# Side-chain swaps in a nanobody against a bacterial nucleotidyltransferase domain protein

The target was a bacterial polymerase beta nucleotidyltransferase domain-containing protein.

Target sequence: MPGKLLKEAKLKKQILKIIFRHIPKETCTIFLFGSLAQNKAYPSSDIDIGIVRDQALKNSLLVKIKQELEQVKTLRDIDVVDFSSIQDKDFLKIALKEVKIWHQTSRSRLDLNNLKKLIAG

Starting nanobody, numbered sequentially along the chain: QVQLVESGGGLVQVGGSLRLSCVVSGSIGYIGLMGWYRQAPGKRREMVADILTRSSIYYAGSVKGRFTISRDNAKKTSYLQMNNVKPEDTGVYYCRLDNGGDYWGQGTQVTVSS

Modelled complex:
Amino acid sequence: MPGKLLKEAKLKKQILKIIFRHIPKETCTIFLFGSLAQNKAYPSSDIDIGIVRDQALKNSLLVKIKQELEQVKTLRDIDVVDFSSIQDKDFLKIALKEVKIWHQTSRSRLDLNNLKKLIAG
Amino acid sequence: QVQLVESGGGLVQVGGSLRLSCVVSGSIGYIGLMGWYRQAPGKRREMVADILTRSSIYYAGSVKGRFTISRDNAKKTSYLQMNNVKPEDTGVYYCRLDNGGDYWGQGTQVTVSS
Repeated sequence: MPGKLLKEAKLKKQILKIIFRHIPKETCTIFLFGSLAQNKAYPSSDIDIGIVRDQALKNSLLVKIKQELEQVKTLRDIDVVDFSSIQDKDFLKIALKEVKIWHQTSRSRLDLNNLKKLIAG
Repeated sequence: QVQLVESGGGLVQVGGSLRLSCVVSGSIGYIGLMGWYRQAPGKRREMVADILTRSSIYYAGSVKGRFTISRDNAKKTSYLQMNNVKPEDTGVYYCRLDNGGDYWGQGTQVTVSS
């Protein structure tokens, strides 16, 4: 169990490092969603990562982040999704119910609660 | 010029199965949220299933347990597997893509007969 916990914390750090090469960490909130966030994951389940910012990421930047994440040595597939680009508010209400925050800047007005309020409005 | 092309619709007997496919074509680097919607005659278009990732999938209550949505990102394709179909599943099924833009296919007819 200790080795598993260390590997997951190390994996989280690697993923965040890659993301922060492209996105200033003071401008974004990064969270897990999907099966890992819901405590329904299998050992080889995907790592589903959501990003929220004031503005949606350019598609070219998101593609570059995805490509760099493919180089991380893990048996899990890593998905990264720009939640700020999703327009379907009914979907967002459901998808954001069960997430695990990995990074949330103290200067950000875009935490998950603010996003949920914007969806409700 | 993103285009969504549905296929796989047709006539299916009550209790039977049918598989719908939606291929995204055009110059697109990020796909985002894919979904299936349906519209029966005289009714509003309703969500059937949405998929963001393999572990972020949501169904309308009326189809949960009978329908399965999946996607193949390499082929830019989503699938809707319809099992144990009922007469109320009859309608035109539309594929949707939400990546900041909002894209719809032209629809494919599904008719459930007894």

All structures and binding effects described here came from computation rather than experiment.

## 1. Y30→T, Y58→W and R96→I

Swapping Y30→T (CDR1), Y58→W (CDR2) and R96→I (CDR3) gave a large predicted loss against the starting design. Y30 had rested on target helix residues N59, L62 and K66, Y58 had covered target F91, I94 and A95, and R96 had formed a salt bridge with target D88. Isoleucine cannot supply that charge, but the variant had no reliable pose and no single swap could be blamed.

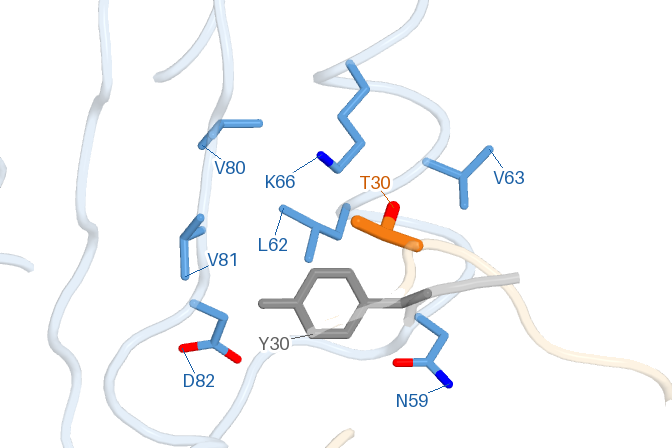
Y30→T overlaid on the earlier pose, with the old side chain gray, the new one orange and target residues, including N59, L62 and K66, blue. The close-ups each come from a single predicted structure, whose polar contacts are dashed; the description keeps to bonds found in a majority of the models.

## 2. D98→S and G100→S

The CDR3 variant D98→S with G100→S was predicted to bind far worse than the start. D98 had hydrogen-bonded to the target backbone at Q87 and D88, while G100 had paired backbone to backbone with target S85. Serine may have been too short at 98 or too restrictive at 100, although the complex was too uncertain to tell.

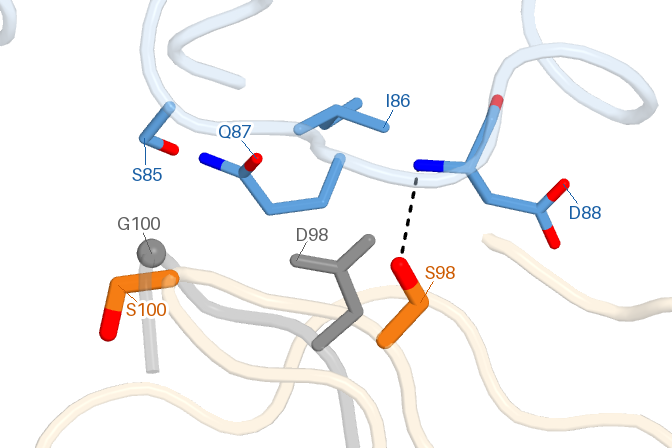
D98→S and G100→S beside target S85, I86, Q87 and D88.

## 3. S56→V and Y58→F

With S56→V and Y58→F in CDR2, the nanobody underperformed in silico, so the start remained the current lead. V56 kept serine's contact with target F33 and added F91, but F58 held only target I94, giving up F91 and A95. Binder S55 also lost its packing and hydrogen bond with target S35. These losses apparently outweighed the added contact.

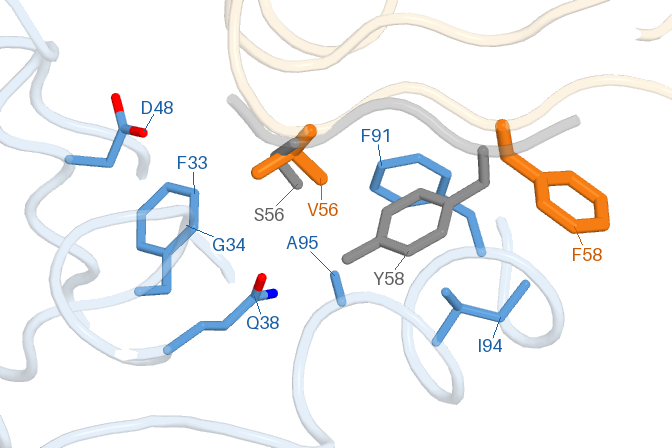
S56→V and Y58→F near target F33, F91, I94 and A95.

## 4. G29→Y, R54→L and Y58→V

Combining G29→Y in CDR1 with R54→L and Y58→V in CDR2 was computed to be highly unfavorable. Leucine could not maintain the salt bridges of R54 to target D46 and D77, valine offered less surface than Y58, and tyrosine added bulk where G29 had grazed target V63. Without a dependable pose, each remained a possible cause.

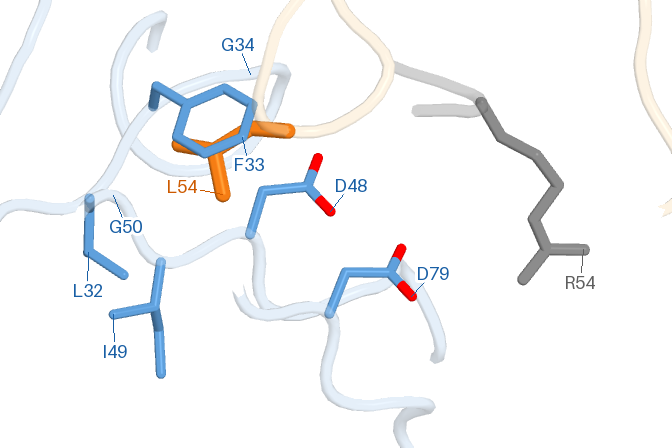
R54→L overlaid on the earlier pose, with target F33, D48 and D79.

## 5. S56→Y and Y58→Q

The variant carrying S56→Y and Y58→Q outperformed the start in silico and became the current lead. Whereas S56 had reached only target F33, Y56 spread across F33, G34, F91 and A95, a nonpolar patch plausibly suited to an aromatic ring. Q58 still lay against target F91 and I94 and added a hydrogen bond to the F91 backbone. Binder S55 exchanged its contacts with target S35 for a hydrogen bond to D46.

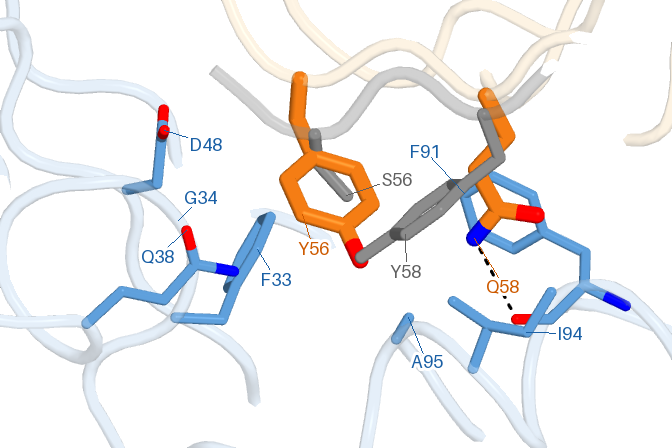
S56→Y and Y58→Q with target F33, G34, F91, I94 and A95.

## 6. Y30→T, D98→N and G100→N

Predicted affinity was higher again with Y30→T, D98→N and G100→N, and all were carried forward. N98 preserved the hydrogen bonds to the target backbone at Q87 and D88 while removing a negative charge beside D88, which may have eased repulsion. N100 kept the backbone bond to target S85 and also packed against it, whereas the smaller T30 retained only target L62. Elsewhere, binder R54 gained a salt bridge to target D79 and binder N99 a hydrogen bond to target S85, while Q58 lost its bond to target F91.

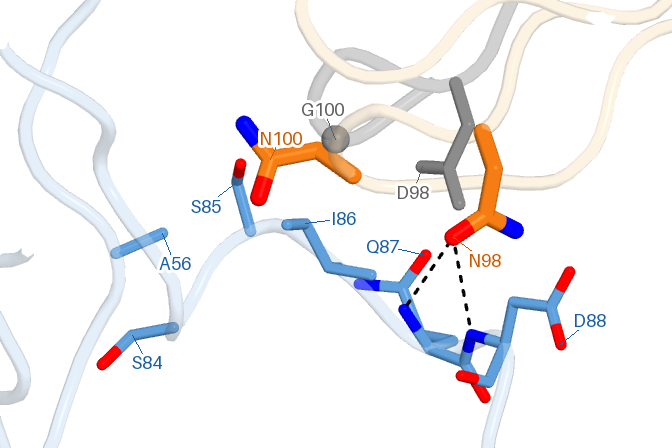
D98→N and G100→N alongside target S85, Q87 and D88.

## 7. S55→Y, Y56→H and N99→L

A large predicted loss followed S55→Y and Y56→H in CDR2 with N99→L in CDR3. The variant could not be placed with confidence. Tyrosine may have been too bulky where S55 had bonded to target D46, histidine was more polar than Y56, and leucine's side chain could not reproduce the hydrogen bond from N99 to target S85.

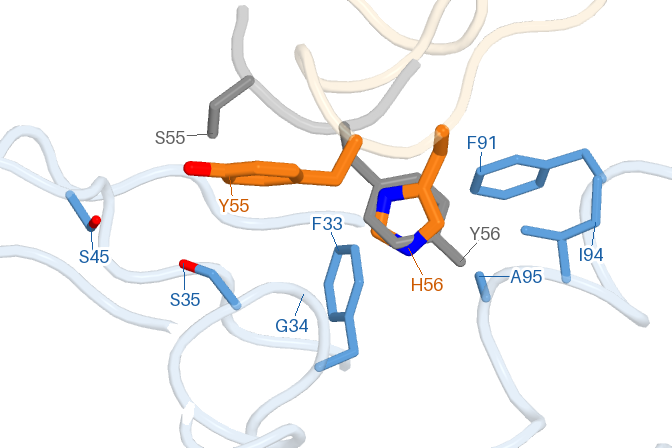
S55→Y and Y56→H near target F33, G34, S35 and F91.

## 8. T53→Y and R96→Y

Introducing T53→Y in CDR2 and R96→Y in CDR3 made predicted affinity much lower than that of the current lead. T53 had hydrogen-bonded to target D48 and touched D79, while R96 had paired with target D88. Crowding at 53 or the missing charge at 96 could explain the result, but no trustworthy structure distinguished them.

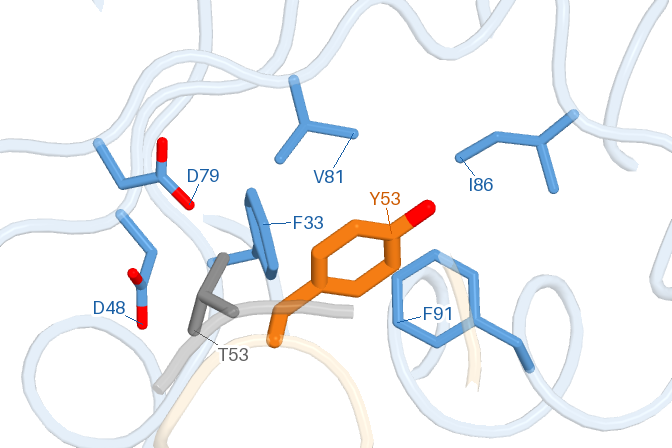
T53→Y with target F33, D48, D79 and V81.

## 9. R54→K, Q58→H and N99→Q

The swaps R54→K, Q58→H and N99→Q produced a predicted gain, making this variant the current lead. K54 kept the salt bridge to target D77 but not D79, H58 met target F91 and I94 as glutamine had, and Q99 lost the hydrogen bond to target S85. The like-charge approach of binder D50 to target D88 disappeared, which may have helped. Contacts at the swapped positions did not themselves explain the gain.

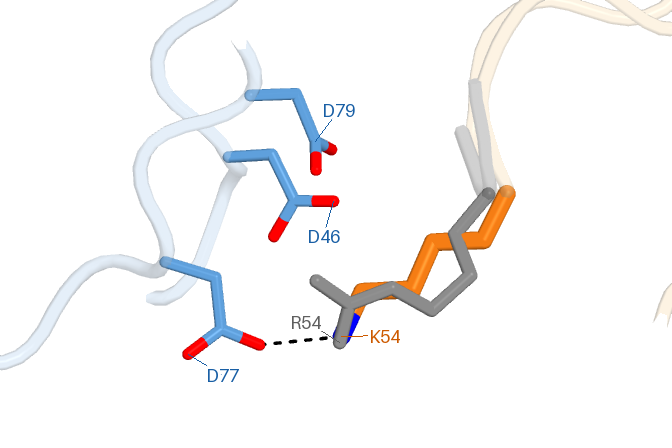
R54→K beside target D46, D77 and D79.

## 10. S27→W, L33→W and T53→N

With S27→W and L33→W in CDR1 plus T53→N, the variant greatly underperformed the current lead in silico. Binder S27 had only skimmed target N59, but binder L33 had sat against target F91, where tryptophan might not fit. Asparagine may also have disturbed the bond from position 53 to target D48. No convincing pose was available to check either idea.

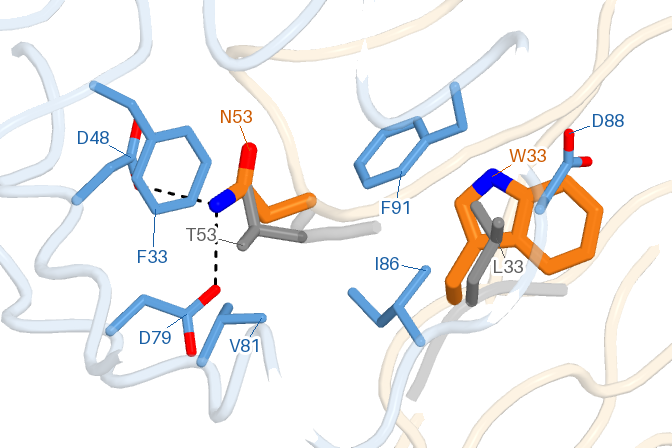
T53→N and L33→W among target D48, D79, D88 and F91.

## 11. L52→W, Y56→M and N100→Q

The combination of L52→W, Y56→M and N100→Q was predicted to bind far worse. L52, in CDR2, had nestled among target F33, V81, F83, I86 and F91, a hydrophobic cluster that tryptophan may have overfilled. The other swaps removed the Y56 ring and lengthened the side chain beside target S85, but the resulting arrangement was unresolved.

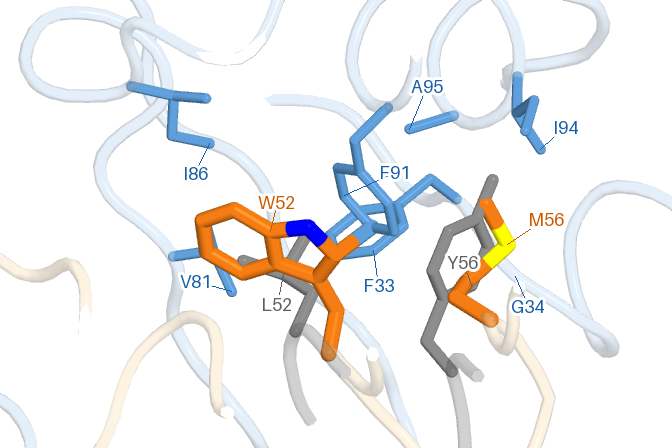
L52→W and Y56→M with target F33, V81, I86 and F91.

## 12. T30→I, L33→V and R96→G

Together, T30→I, L33→V and R96→G were computed to be strongly unfavorable. In the current lead, these binder positions touched target K66, F91 and D88, respectively. As in variants 1 and 8, replacing R96 coincided with an unreliable pose, suggesting that its salt bridge mattered, although other swaps accompanied it each time.

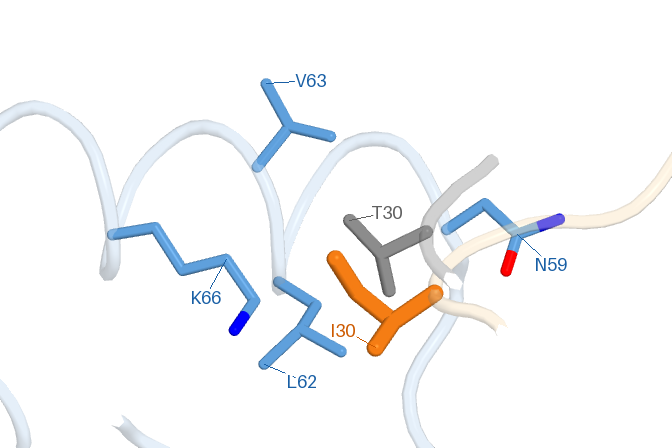
T30→I overlaid on the earlier pose, with target N59, L62, V63 and K66.

## 13. T30→V, Y56→M and N100→Y

Predicted affinity was essentially unchanged by T30→V, Y56→M and N100→Y, which were not kept. V30 added target N59, L62 and V63 to its K66 contact, and Y100 reached target A56 while preserving the S85 backbone bond. M56 retained target F33, F91 and A95 but not G34. Possibly offsetting the additions, binder S55 lost its bond to target D46, and binder D50 again approached target D88. Tolerance of methionine here pointed to L52→W or N100→Q as the likelier problem in variant 11.

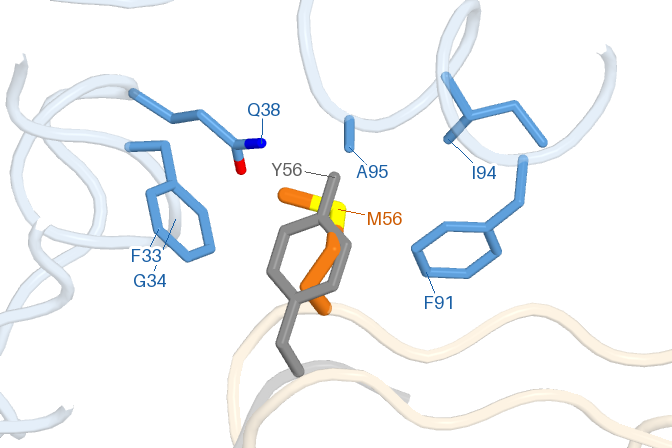
Y56→M near target F33, G34, F91 and A95.

## 14. L52→H and Y56→F

Pairing L52→H with Y56→F led to a large predicted loss. Phenylalanine preserved the ring that had faced target F33 and F91, whereas histidine put a polar group where L52 had filled the hydrophobic cluster. L52→H therefore seemed the likelier cause, an inference from chemistry because the pose was uncertain.

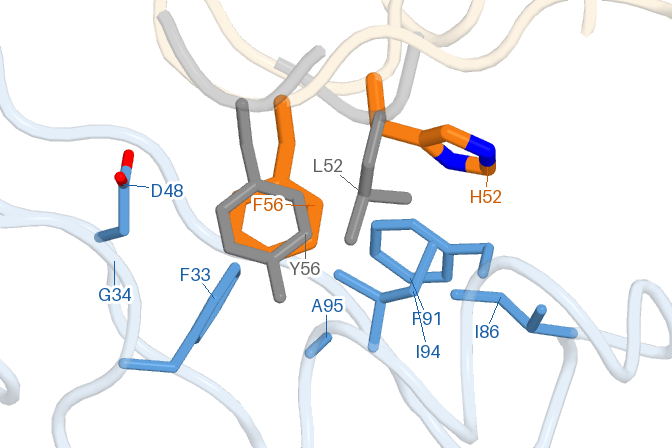
L52→H and Y56→F with target F33, D48, I86 and F91.

## 15. G29→S, Y56→V and N100→P

The variant with G29→S, Y56→V and N100→P underperformed in silico by a wide margin. S29 stayed peripheral, and V56 no longer reached target G34. P100 lost the packing and backbone bond with target S85, perhaps because proline lacks an amide hydrogen and constrains the loop. Binder S55 also lost its bond to target D46, and new bonds to the target backbone at S35 and D82 evidently did not compensate.

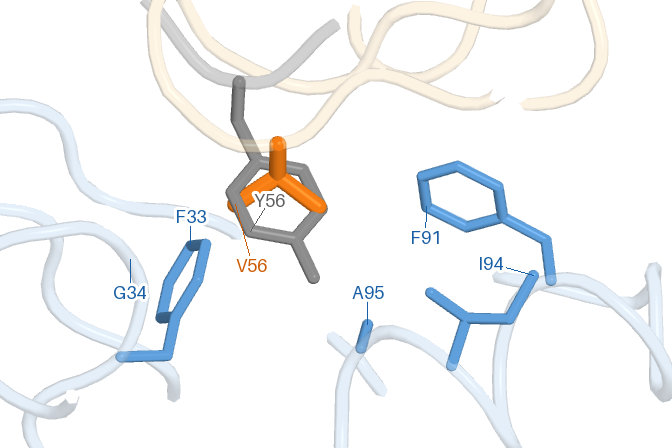
Y56→V beside target F33, G34, F91, I94 and A95.

## 16. L52→V, T53→Y and N100→I

Predicted affinity was far lower with L52→V, T53→Y and N100→I. Valine may have underfilled the cluster around binder L52, and tyrosine again replaced the compact T53 beside target D48. Isoleucine could in principle have kept the backbone bond to target S85, but no credible complex emerged.

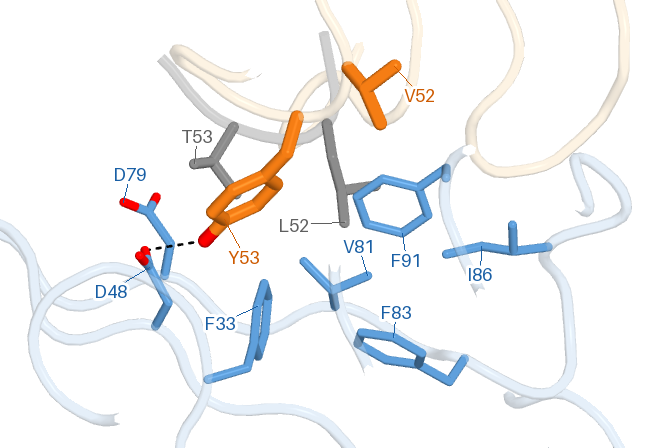
L52→V and T53→Y among target F33, D48, D79, V81 and F83.

## 17. S27→D, D50→Y and Y56→G

Swapping S27→D, D50→Y and Y56→G was computed to be very unfavorable. D27 made no lasting contact, while Y50, in CDR2, kept its contact with target F91 and hydrogen-bonded to D88. G56, however, gave up all the packing on target F33, G34, F91 and A95. Binder H58 also left target F91, and binder S55 lost its bond to target D46. Uncovering the nonpolar patch probably outweighed any benefit at position 50.

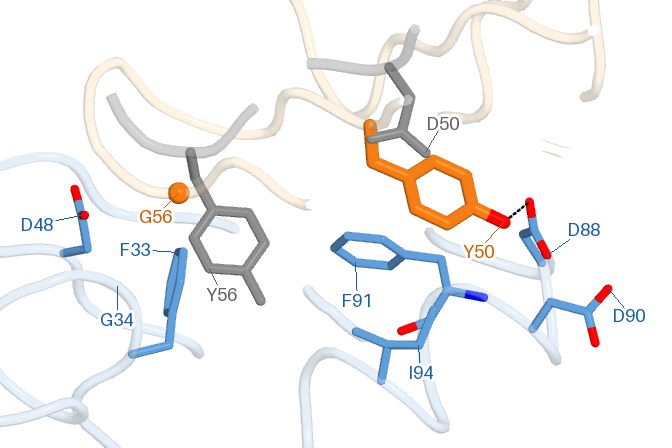
D50→Y and Y56→G with target F33, G34, D88 and F91.

## The best design and what the predictions favor

Variant 9 was the best overall and was predicted to bind far better than the start, with a confidently modelled interface. It carried Y30→T, R54→K, S56→Y, Y58→H, D98→N, N99→Q and G100→N.

Final sequence: QVQLVESGGGLVQVGGSLRLSCVVSGSIGTIGLMGWYRQAPGKRREMVADILTKSYIHYAGSVKGRFTISRDNAKKTSYLQMNNVKPEDTGVYYCRLNQNGDYWGQGTQVTVSS

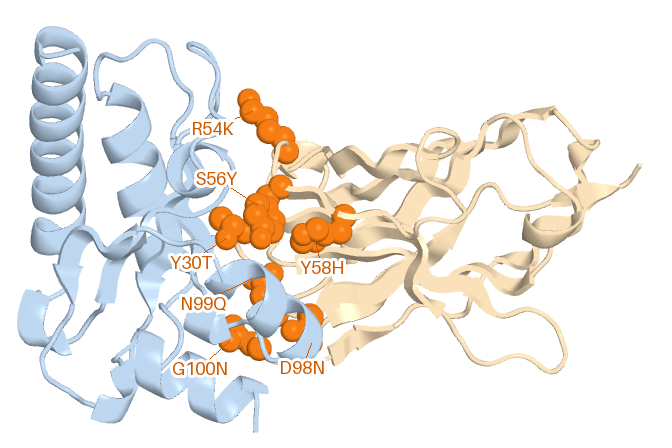
The final complex, with the target pale blue, the binder pale orange and side chains that differ from the start as orange spheres.

No swap was tested alone, so preferences at individual positions remained inferences. The predictions favored a hydrophobic center over target F33 and F91, formed by leucine at binder 52 and a large side chain at 56 (tyrosine, or possibly methionine), flanked by binder L33 and H58. The target's acidic residues were best met by small hydroxyl side chains at binder 53 and 55, facing D48 and D46, and by positive charges at binder 54 and 96, facing D77 and D88. In CDR3, the predictions favored a neutral amide at 98 bonding to the target backbone at Q87 and D88, and a backbone at 100 free to pair with target S85.

They argued against resizing binder L52 or making it polar, adding bulk at 53 or 55, removing the charge at 54 or 96, shrinking 56 to valine or glycine, and placing proline at 100.